Engineer: Which surface of the target does the binder cover?

Analyst: A patch made mostly of loops and rich in aromatic side chains, on a bacterial DUF7689 domain-containing protein. The complexes and binding outcomes here are all computed, not measured.

Engineer: The target sequence is MPARLESLFSNLKQANYKITSEESRWYNCTAFAAGETHRWWWPIGAYWPEQAPRHETIESFILAFRALGYAPCDDGALEVGYEKVAIYADESGVPTHMARQLPSGMWTSKCGSLQDIEHETSEALAGFGPSAYGVVVRFLKRSMQK

The starting minibinder, our first baseline, is SEIYRIIRDFYEEMIVALRIGERAQKAVIRKFIRRMKEQGVSSEEIMEELQRIFRGGLDYPLSEEDLEWIREELRRQ

Structure prediction before any mutation:
């Protein structure tokens, strides 16, 4: 199973990620980035915050995560007192994936129907190809919850 | 539009089918292909849509075996 993830994502190596959950089909990457593991989040056919339009666009994702207190920021660097998420998009600019920053500065995300992982950089899951997520196109941040 | 509804239904049904098993998943894909073809969408466009949907909202990496099965289904319909 770990070798399968590495075959799907060209930047993953055993040294730069670890598996942190069992396989699950109860939530997707977007739900996981929002801190949920009990339902799917997507603009079409799943849960989506009412203030965000039901379009598969970066703008809709920004609006959806604004409901959680997130606002755009310049990069994924660890900032004391803040937590971040990253939005990935393919070469056409269509959203593909999201990852959530941990207090350590590492990233965590749900990789498909497979497991959650922790990965050293947002770029660990980047790449182009049929299963690749593209590149990180936006970072969002919010103040840490007390 | 009818294509939007077909895509919405596909997301809804596939999210459930991913928890059931391969036979259910294939049935949902067959239904999607049939409905898209009824709207005049080409096999090439249907394949592109399936890859986009699975890579994005379904968060499901399609294997080469999966892709070949989909190609065969597109030829059959």
């Amino acid at each position: 199973m770990p070798a399968r993830l590495e075959s799907l994502f060209s930047n993953l190596k055993q040294a730069n990620y670890k598996i942190t959950s069992e396989e699950s089909r109860w939530y997707n990457c977007t739900a996981f980035a929002a801190g949920e593991t009990h339902r799917w989040w997507w603009p079409i056919g799943a849960y989506w915050p009412e203030q965000a339009p039901r379009h598969e666009t970066i703008e809709s994702f920004i609006l959806a995560f604004r409901a959680l207190g997130y606002a755009p920021c310049d990069d994924g660097a660890l900032e004391v007192g803040y937590e971040k998420v990253a939005i990935y998009a393919d070469e056409s600019g269509v959203p593909t994936h999201m990852a959530r920053q941990l207090p350590s500065g590492m990233w965590t995300s749900k990789c498909g129907s497979l497991q959650d992982i922790e990965h050293e950089t947002s770029e660990a899951l980047a790449g182009f190809g049929p299963s690749a997520y593209g590149v990180v196109v936006r970072f969002l941040k919010r103040s840490m919850q007390k | 539009s009818e294509i939007y509804r077909i895509i919405r239904d596909f997301y809804e049904e596939m999210i459930v089918a991913l928890r059931i098993g391969e036979r259910a998943q294939k049935a949902v894909i067959r239904k999607f292909i049939r409905r898209m073809k009824e709207q005049g969408v080409s096999s090439e466009e249907i394949m592109e849509e399936l890859q986009r949907i699975f890579r994005g909202g379904l968060d499901y990496p399609l294997s080469e075996e999966d892709l070949e099965w989909i190609r065969e289904e597109l030829r059959r319909q």

What does mutating binder leucine 58 to phenylalanine do? In helix 3, it only grazes target Trp40.

Analyst: The modelled interaction gets weaker. The ring packs against Trp40, but binder Asp59 loses hydrogen bonds to the target backbone, so the extra bulk may displace the neighbouring loop.

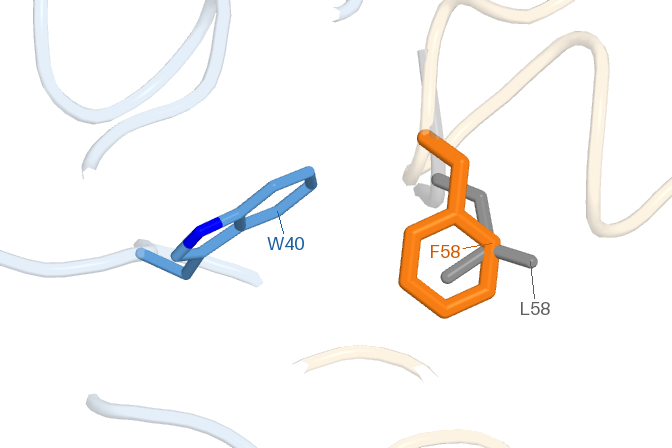
Leucine 58 to phenylalanine beside target Trp40, with the old side chain gray, the new one orange and target residues blue. Dashes in these pictures mark polar contacts in a single prediction; the description keeps to bonds found in a majority of the models.

Engineer: And isoleucine 15 to valine with glutamine 51 to glutamate? The first, in helix 1, rests on target Trp40; the second, in helix 3, brushes target Pro130.

Analyst: The pair is predicted to diminish binding. Valine still reaches Trp40, glutamate finds no steady partner, and binder Gly57 loses its backbone hydrogen bond to target Asn28. Either mutation could be responsible.

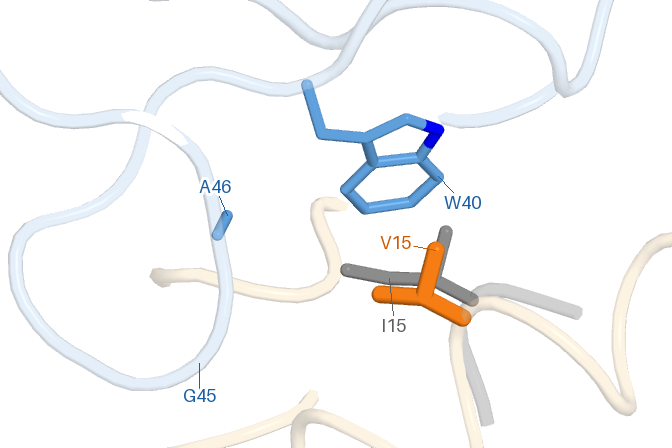
Isoleucine 15 to valine, with target Trp40, Gly45 and Ala46.

Engineer: What about tyrosine 11 to glutamine with isoleucine 15 to phenylalanine? Tyr11, also in helix 1, hydrogen-bonds to target Trp42 and Glu56 and packs against Trp42 and Ile44.

Analyst: That design is far less likely to bind, by the model, and has no reliable placement. Losing the tyrosine ring or crowding target Trp40 could each explain it.

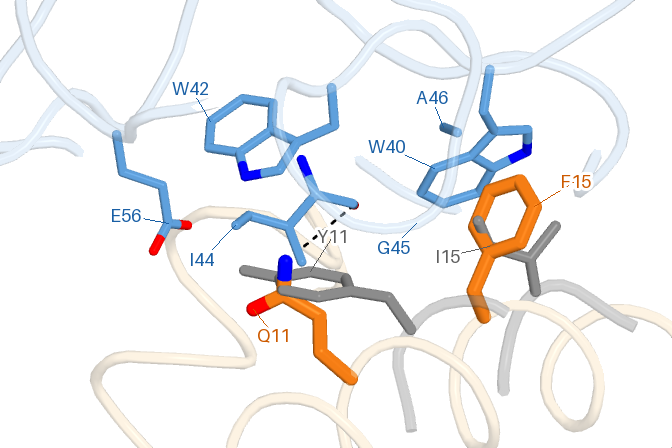
Tyrosine 11 to glutamine and isoleucine 15 to phenylalanine, with target Trp40, Trp42, Ile44 and Glu56.

Engineer: Take arginine 52 to asparagine with leucine 58 to glutamate. Arg52, in helix 3, forms a salt bridge with target Glu56, and Leu58 skims target Trp40.

Analyst: Predicted binding falls sharply, and the pose becomes uncertain. The pair removes a salt bridge and puts a charge near an aromatic surface; both may contribute.

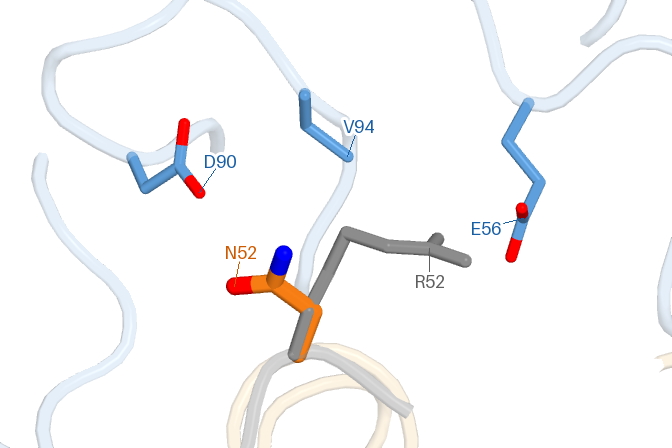
Arginine 52 to asparagine, overlaid on the baseline pose, with target Glu56, Asp90 and Val94.

Engineer: How does glutamate 12 to isoleucine fare? It lies in helix 1, against target Gly45.

Analyst: The modelled interaction is about the same. Isoleucine makes the same contact, suggesting the charge matters little. The starting design remains the baseline.

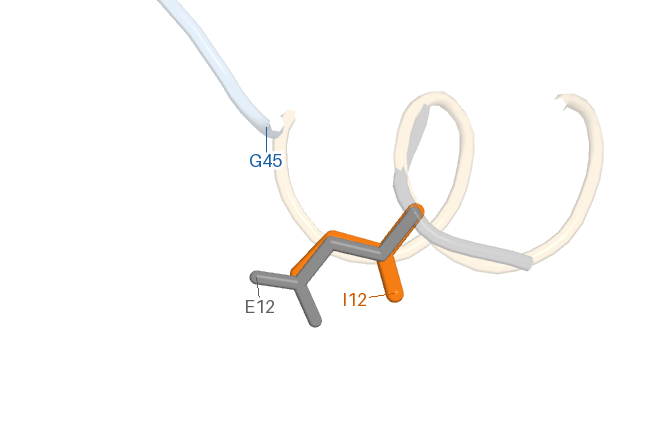
Glutamate 12 to isoleucine beside target Gly45.

Engineer: And glycine 56 to serine? This helix 3 residue lightly touches target Trp42, Pro95 and Thr96.

Analyst: It is predicted to boost binding, and joins the baseline. Serine packs against Trp42, probably filling a small gap. Binder Asp59 gains contact with target Tyr133, though hydrogen bonds to target Asn28 and Cys29 are lost.

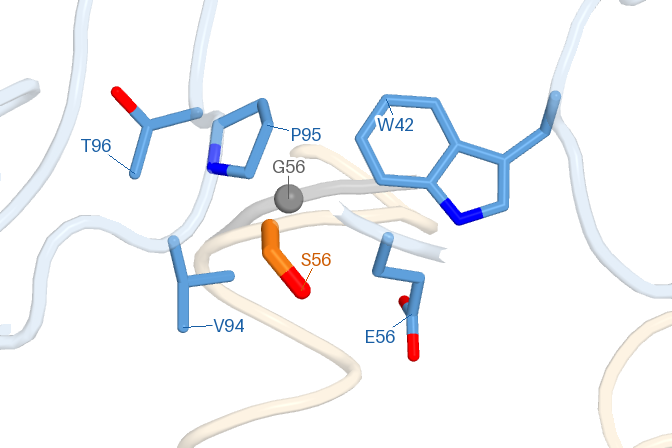
Glycine 56 to serine, with target Trp42, Pro95 and Thr96.

Engineer: Consider leucine 18 to histidine with arginine 55 to methionine. Leu18, in helix 1, packs on target Trp40 and bonds through its backbone to target Arg25. Arg55, in helix 3, pairs with target Glu91.

Analyst: The modelled interaction weakens. Histidine keeps both partners, and methionine lies along the target loop from Pro130 to Tyr133. However, the salt bridge goes, as does binder Arg19's hold on Arg25. The added packing may not repay those losses.

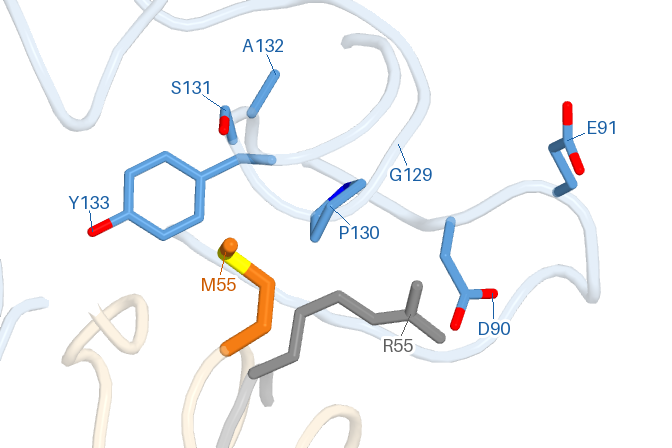
Arginine 55 to methionine, with target Asp90, Glu91 and the loop from Gly129 to Tyr133.

Engineer: What of aspartate 59 to threonine? From the loop after helix 3, it packs against and hydrogen-bonds to target Tyr133 and Gly112, the latter through its backbone.

Analyst: This variant is less likely to bind, by the model. Only the Tyr133 packing survives, so branched threonine seems poorly shaped to make those bonds.

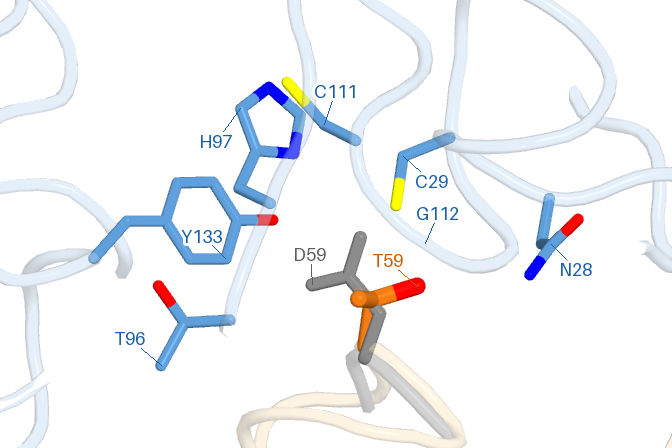
Aspartate 59 to threonine, with target Asn28, Cys29, Gly112 and Tyr133.

Engineer: And proline 61 to histidine, in that same loop? The proline rests on target Leu8.

Analyst: The modelled interaction gets stronger, so histidine enters the baseline. It also rests on Leu8, and the contacts don't explain the gain. A less constrained backbone might help.

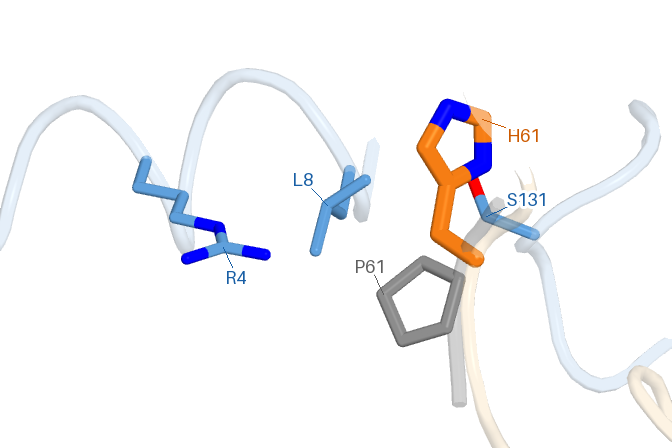
Proline 61 to histidine, with target Arg4, Leu8 and Ser131.

Engineer: What happens with arginine 55 to glutamate? Arg55 now pairs with target Glu91 and hydrogen-bonds to the backbone of target Ala132.

Analyst: It is predicted to diminish binding greatly, leaving no dependable pose. A negative charge facing target Asp90 and Glu91 is probably repelled.

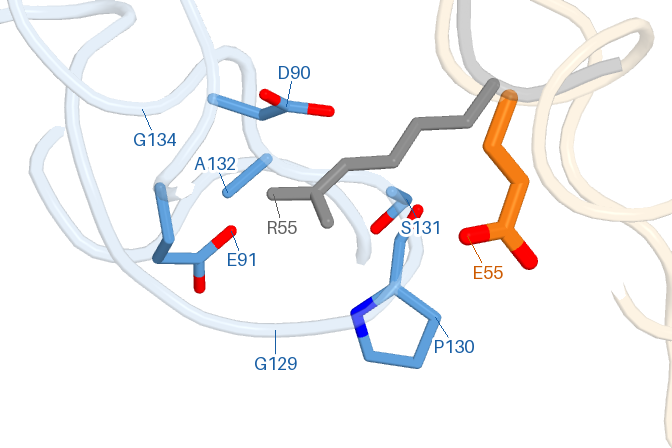
Arginine 55 to glutamate, overlaid on the baseline pose, with target Asp90, Glu91 and Ala132.

Engineer: How about aspartate 59 to isoleucine? The aspartate still bonds to target Gly112 and Tyr133.

Analyst: The modelled interaction gets much weaker. Isoleucine packs against both but bonds to neither, which suggests this site needs polar atoms.

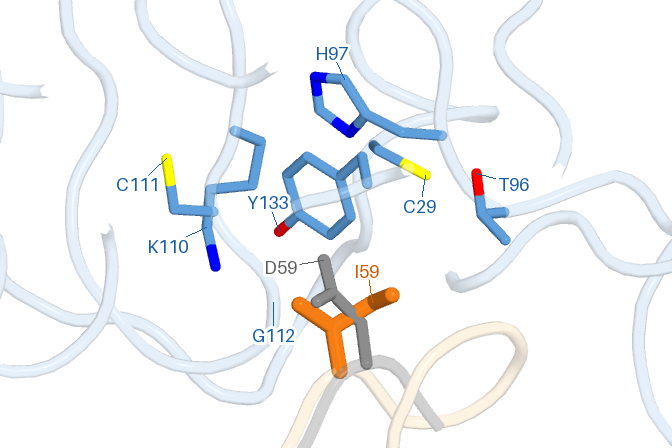
Aspartate 59 to isoleucine, with target Cys29, Lys110, Gly112 and Tyr133.

Engineer: And arginine 8 to glutamine? In helix 1, the arginine leans on target Ile44.

Analyst: Predicted binding hardly moves. Glutamine only skims Ile44 and Gly45, so that packing seems to contribute little.

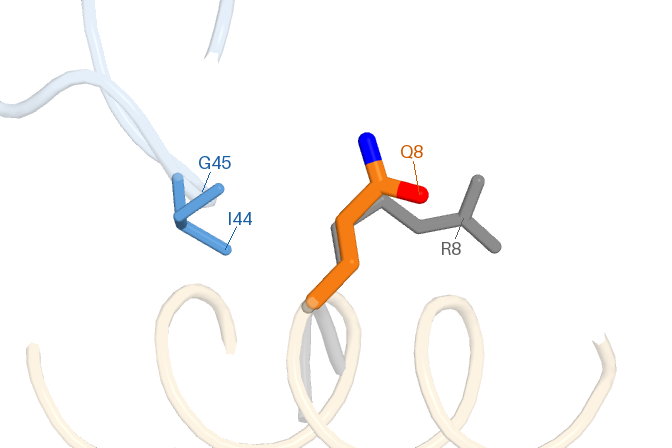
Arginine 8 to glutamine, with target Ile44 and Gly45.

Engineer: What about arginine 8 to lysine, at that same Ile44 contact?

Analyst: The design is about as likely to bind, by the model. Lysine keeps the packing, and the position looks tolerant. The baseline retains arginine.

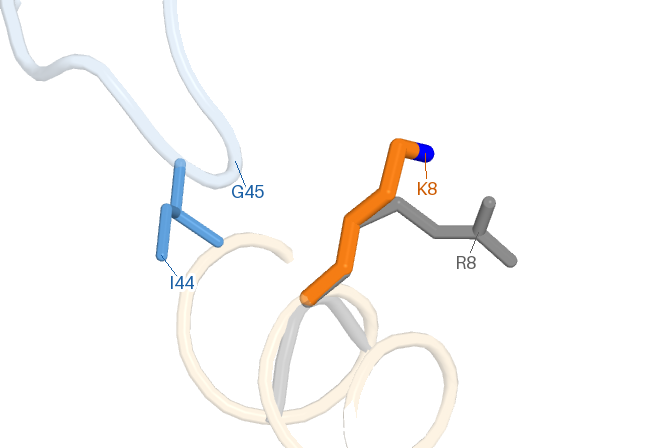
Arginine 8 to lysine, with target Ile44 and Gly45.

Engineer: Take arginine 52 to tyrosine with serine 63 to aspartate. Arg52 has its salt bridge to target Glu56, while Ser63, in the loop, has no steady target contact.

Analyst: Together they are more likely to bind, by the model, and both join the baseline. Tyrosine packs on target Glu56 and Val94 and hydrogen-bonds to the backbone of target Pro95. Binder Arg55 switches from target Glu91 to Asp90, and Asp63 makes no steady contact. The ring plausibly repays the lost salt bridge, but neither mutation is tested alone.

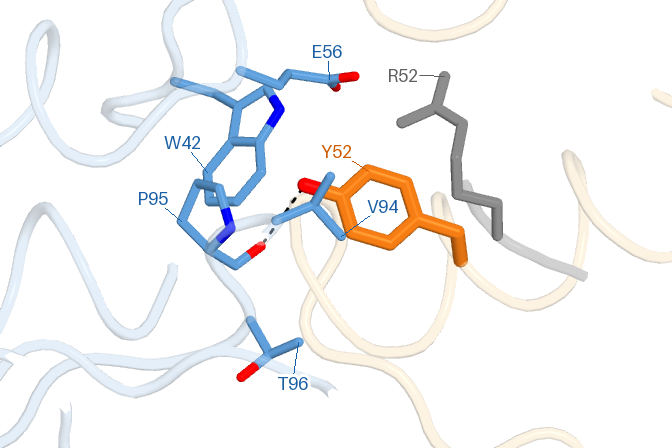
Arginine 52 to tyrosine, with target Glu56, Val94 and Pro95.

Engineer: And histidine 61 to arginine? His61 now packs on target Leu8 and Gly112, with a backbone-to-backbone hydrogen bond to Gly112.

Analyst: That is predicted to diminish binding. Arginine keeps those contacts and adds target Phe9, Ser131 and Ala132, while binder Arg55 leaves target Tyr133 and binder Arg19 stops packing on target Arg25. The long, charged chain may unsettle other contacts.

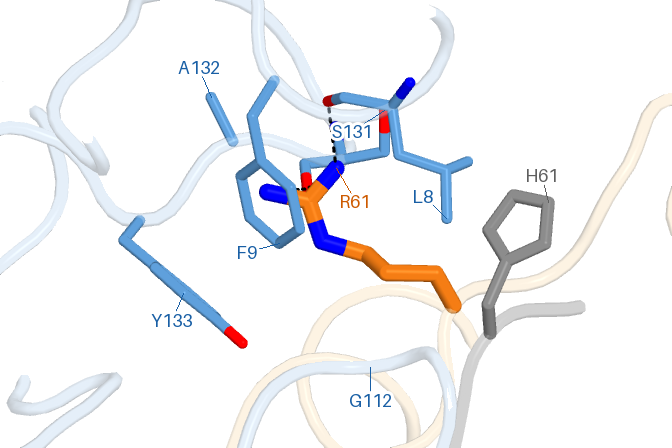
Histidine 61 to arginine, with target Leu8, Phe9, Gly112 and Ser131.

Engineer: What does tyrosine 4 to arginine do? Early in helix 1, the tyrosine covers target Ile44.

Analyst: The modelled interaction gets weaker. Arginine leaves Ile44 to hydrogen-bond with the backbone of target Arg54, and binder His61 loses its bond to target Gly112. Covering the hydrophobic side chain is probably worth more than the new bond.

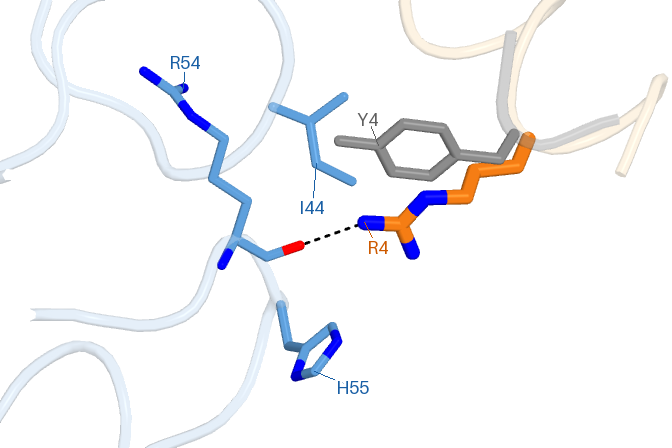
Tyrosine 4 to arginine, with target Ile44, Arg54 and His55.

Engineer: And tyrosine 4 to glutamine with histidine 61 to lysine? The tyrosine meets target Ile44, and the histidine target Leu8 and Gly112.

Analyst: The pair is much less likely to bind, by the model. Glutamine makes no steady contact. Lysine, like arginine, reaches target Phe9 and Ser131 as binder Arg55 leaves target Tyr133. The two costs may add up.

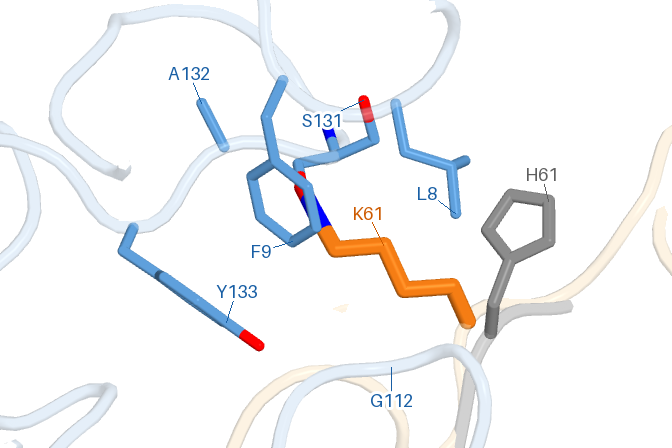
Histidine 61 to lysine, with target Leu8, Phe9, Gly112 and Ser131.

Engineer: Consider tyrosine 4 to serine with arginine 19 to leucine. Tyr4 sits on target Ile44. Arg19, in helix 1, packs on target Arg25 and Trp26 and hydrogen-bonds to the Arg25 backbone.

Analyst: Predicted binding drops steeply, with no trustworthy placement. Serine is small and leucine has no side-chain hydrogen-bond donor, so helix 1 may lose its grip at both ends.

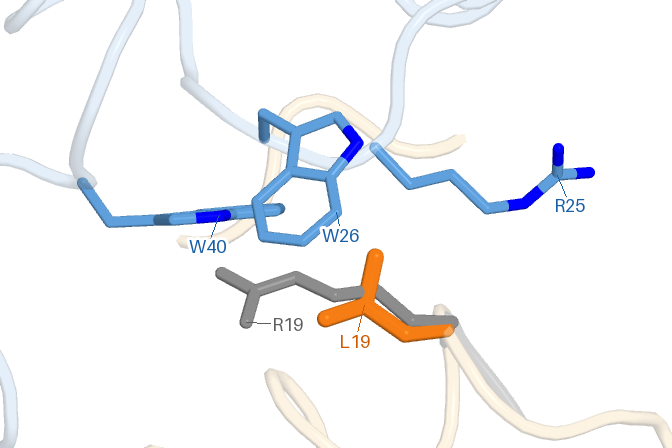
Arginine 19 to leucine, overlaid on the baseline pose, with target Arg25, Trp26 and Trp40.

Engineer: What about leucine 18 to asparagine with aspartate 59 to serine? Leu18 meets target Arg25 and Trp40. Asp59 now packs on target Asn28, bonds to the Cys29 backbone and forms a salt bridge with Lys110.

Analyst: The modelled interaction is essentially unchanged, and the baseline stays. Asparagine packs on Arg25 and Trp40 without the backbone bond. Serine loses the salt bridge but keeps the Cys29 bond, so a small, unbranched polar residue may suffice, though the paired mutation could mask a cost.

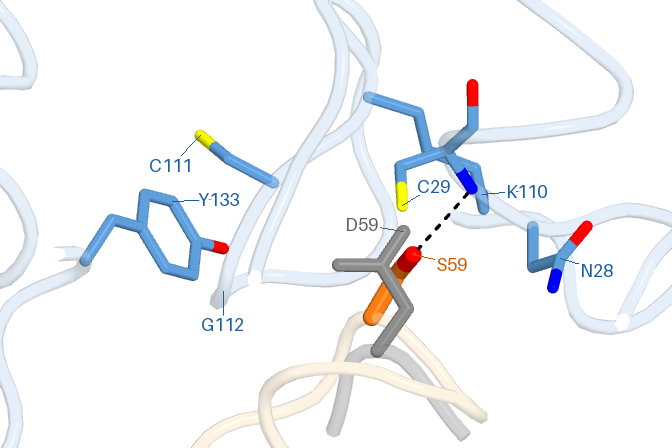
Aspartate 59 to serine, with target Asn28, Cys29 and Lys110.

Engineer: Which design comes out best overall?

Analyst: The one carrying glycine 56 to serine, proline 61 to histidine, arginine 52 to tyrosine and serine 63 to aspartate. It is far more likely to bind than the start, by the model, and its interface is predicted with confidence.

Its sequence is SEIYRIIRDFYEEMIVALRIGERAQKAVIRKFIRRMKEQGVSSEEIMEELQYIFRSGLDYHLDEEDLEWIREELRRQ

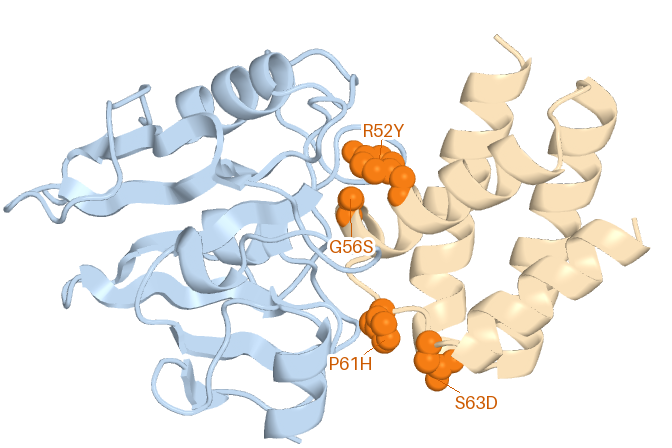
The whole final complex, with the target pale blue, the binder pale orange and side chains that differ from the start as orange spheres.

Engineer: So what does this target want from a binder?

Analyst: Along helix 1, the predictions favor an aromatic ring at position 4 over target Ile44. They also favor keeping binder Tyr11, Ile15 and Arg19 against target Trp42, Trp40 and Arg25, although those three change only in pairs. Positions 8 and 12 look tolerant.

In helix 3 and the following loop, they favor serine at 56 against target Trp42, a positive side chain at 55 facing target Asp90 and Glu91, a small hydrogen-bonding residue at 59, and histidine at 61 beside target Leu8. Tyrosine at 52 is favored in combination with aspartate at 63. They disfavor a negative charge at 55, phenylalanine at 58, threonine or isoleucine at 59, and long positive chains at 61, even when those add contacts.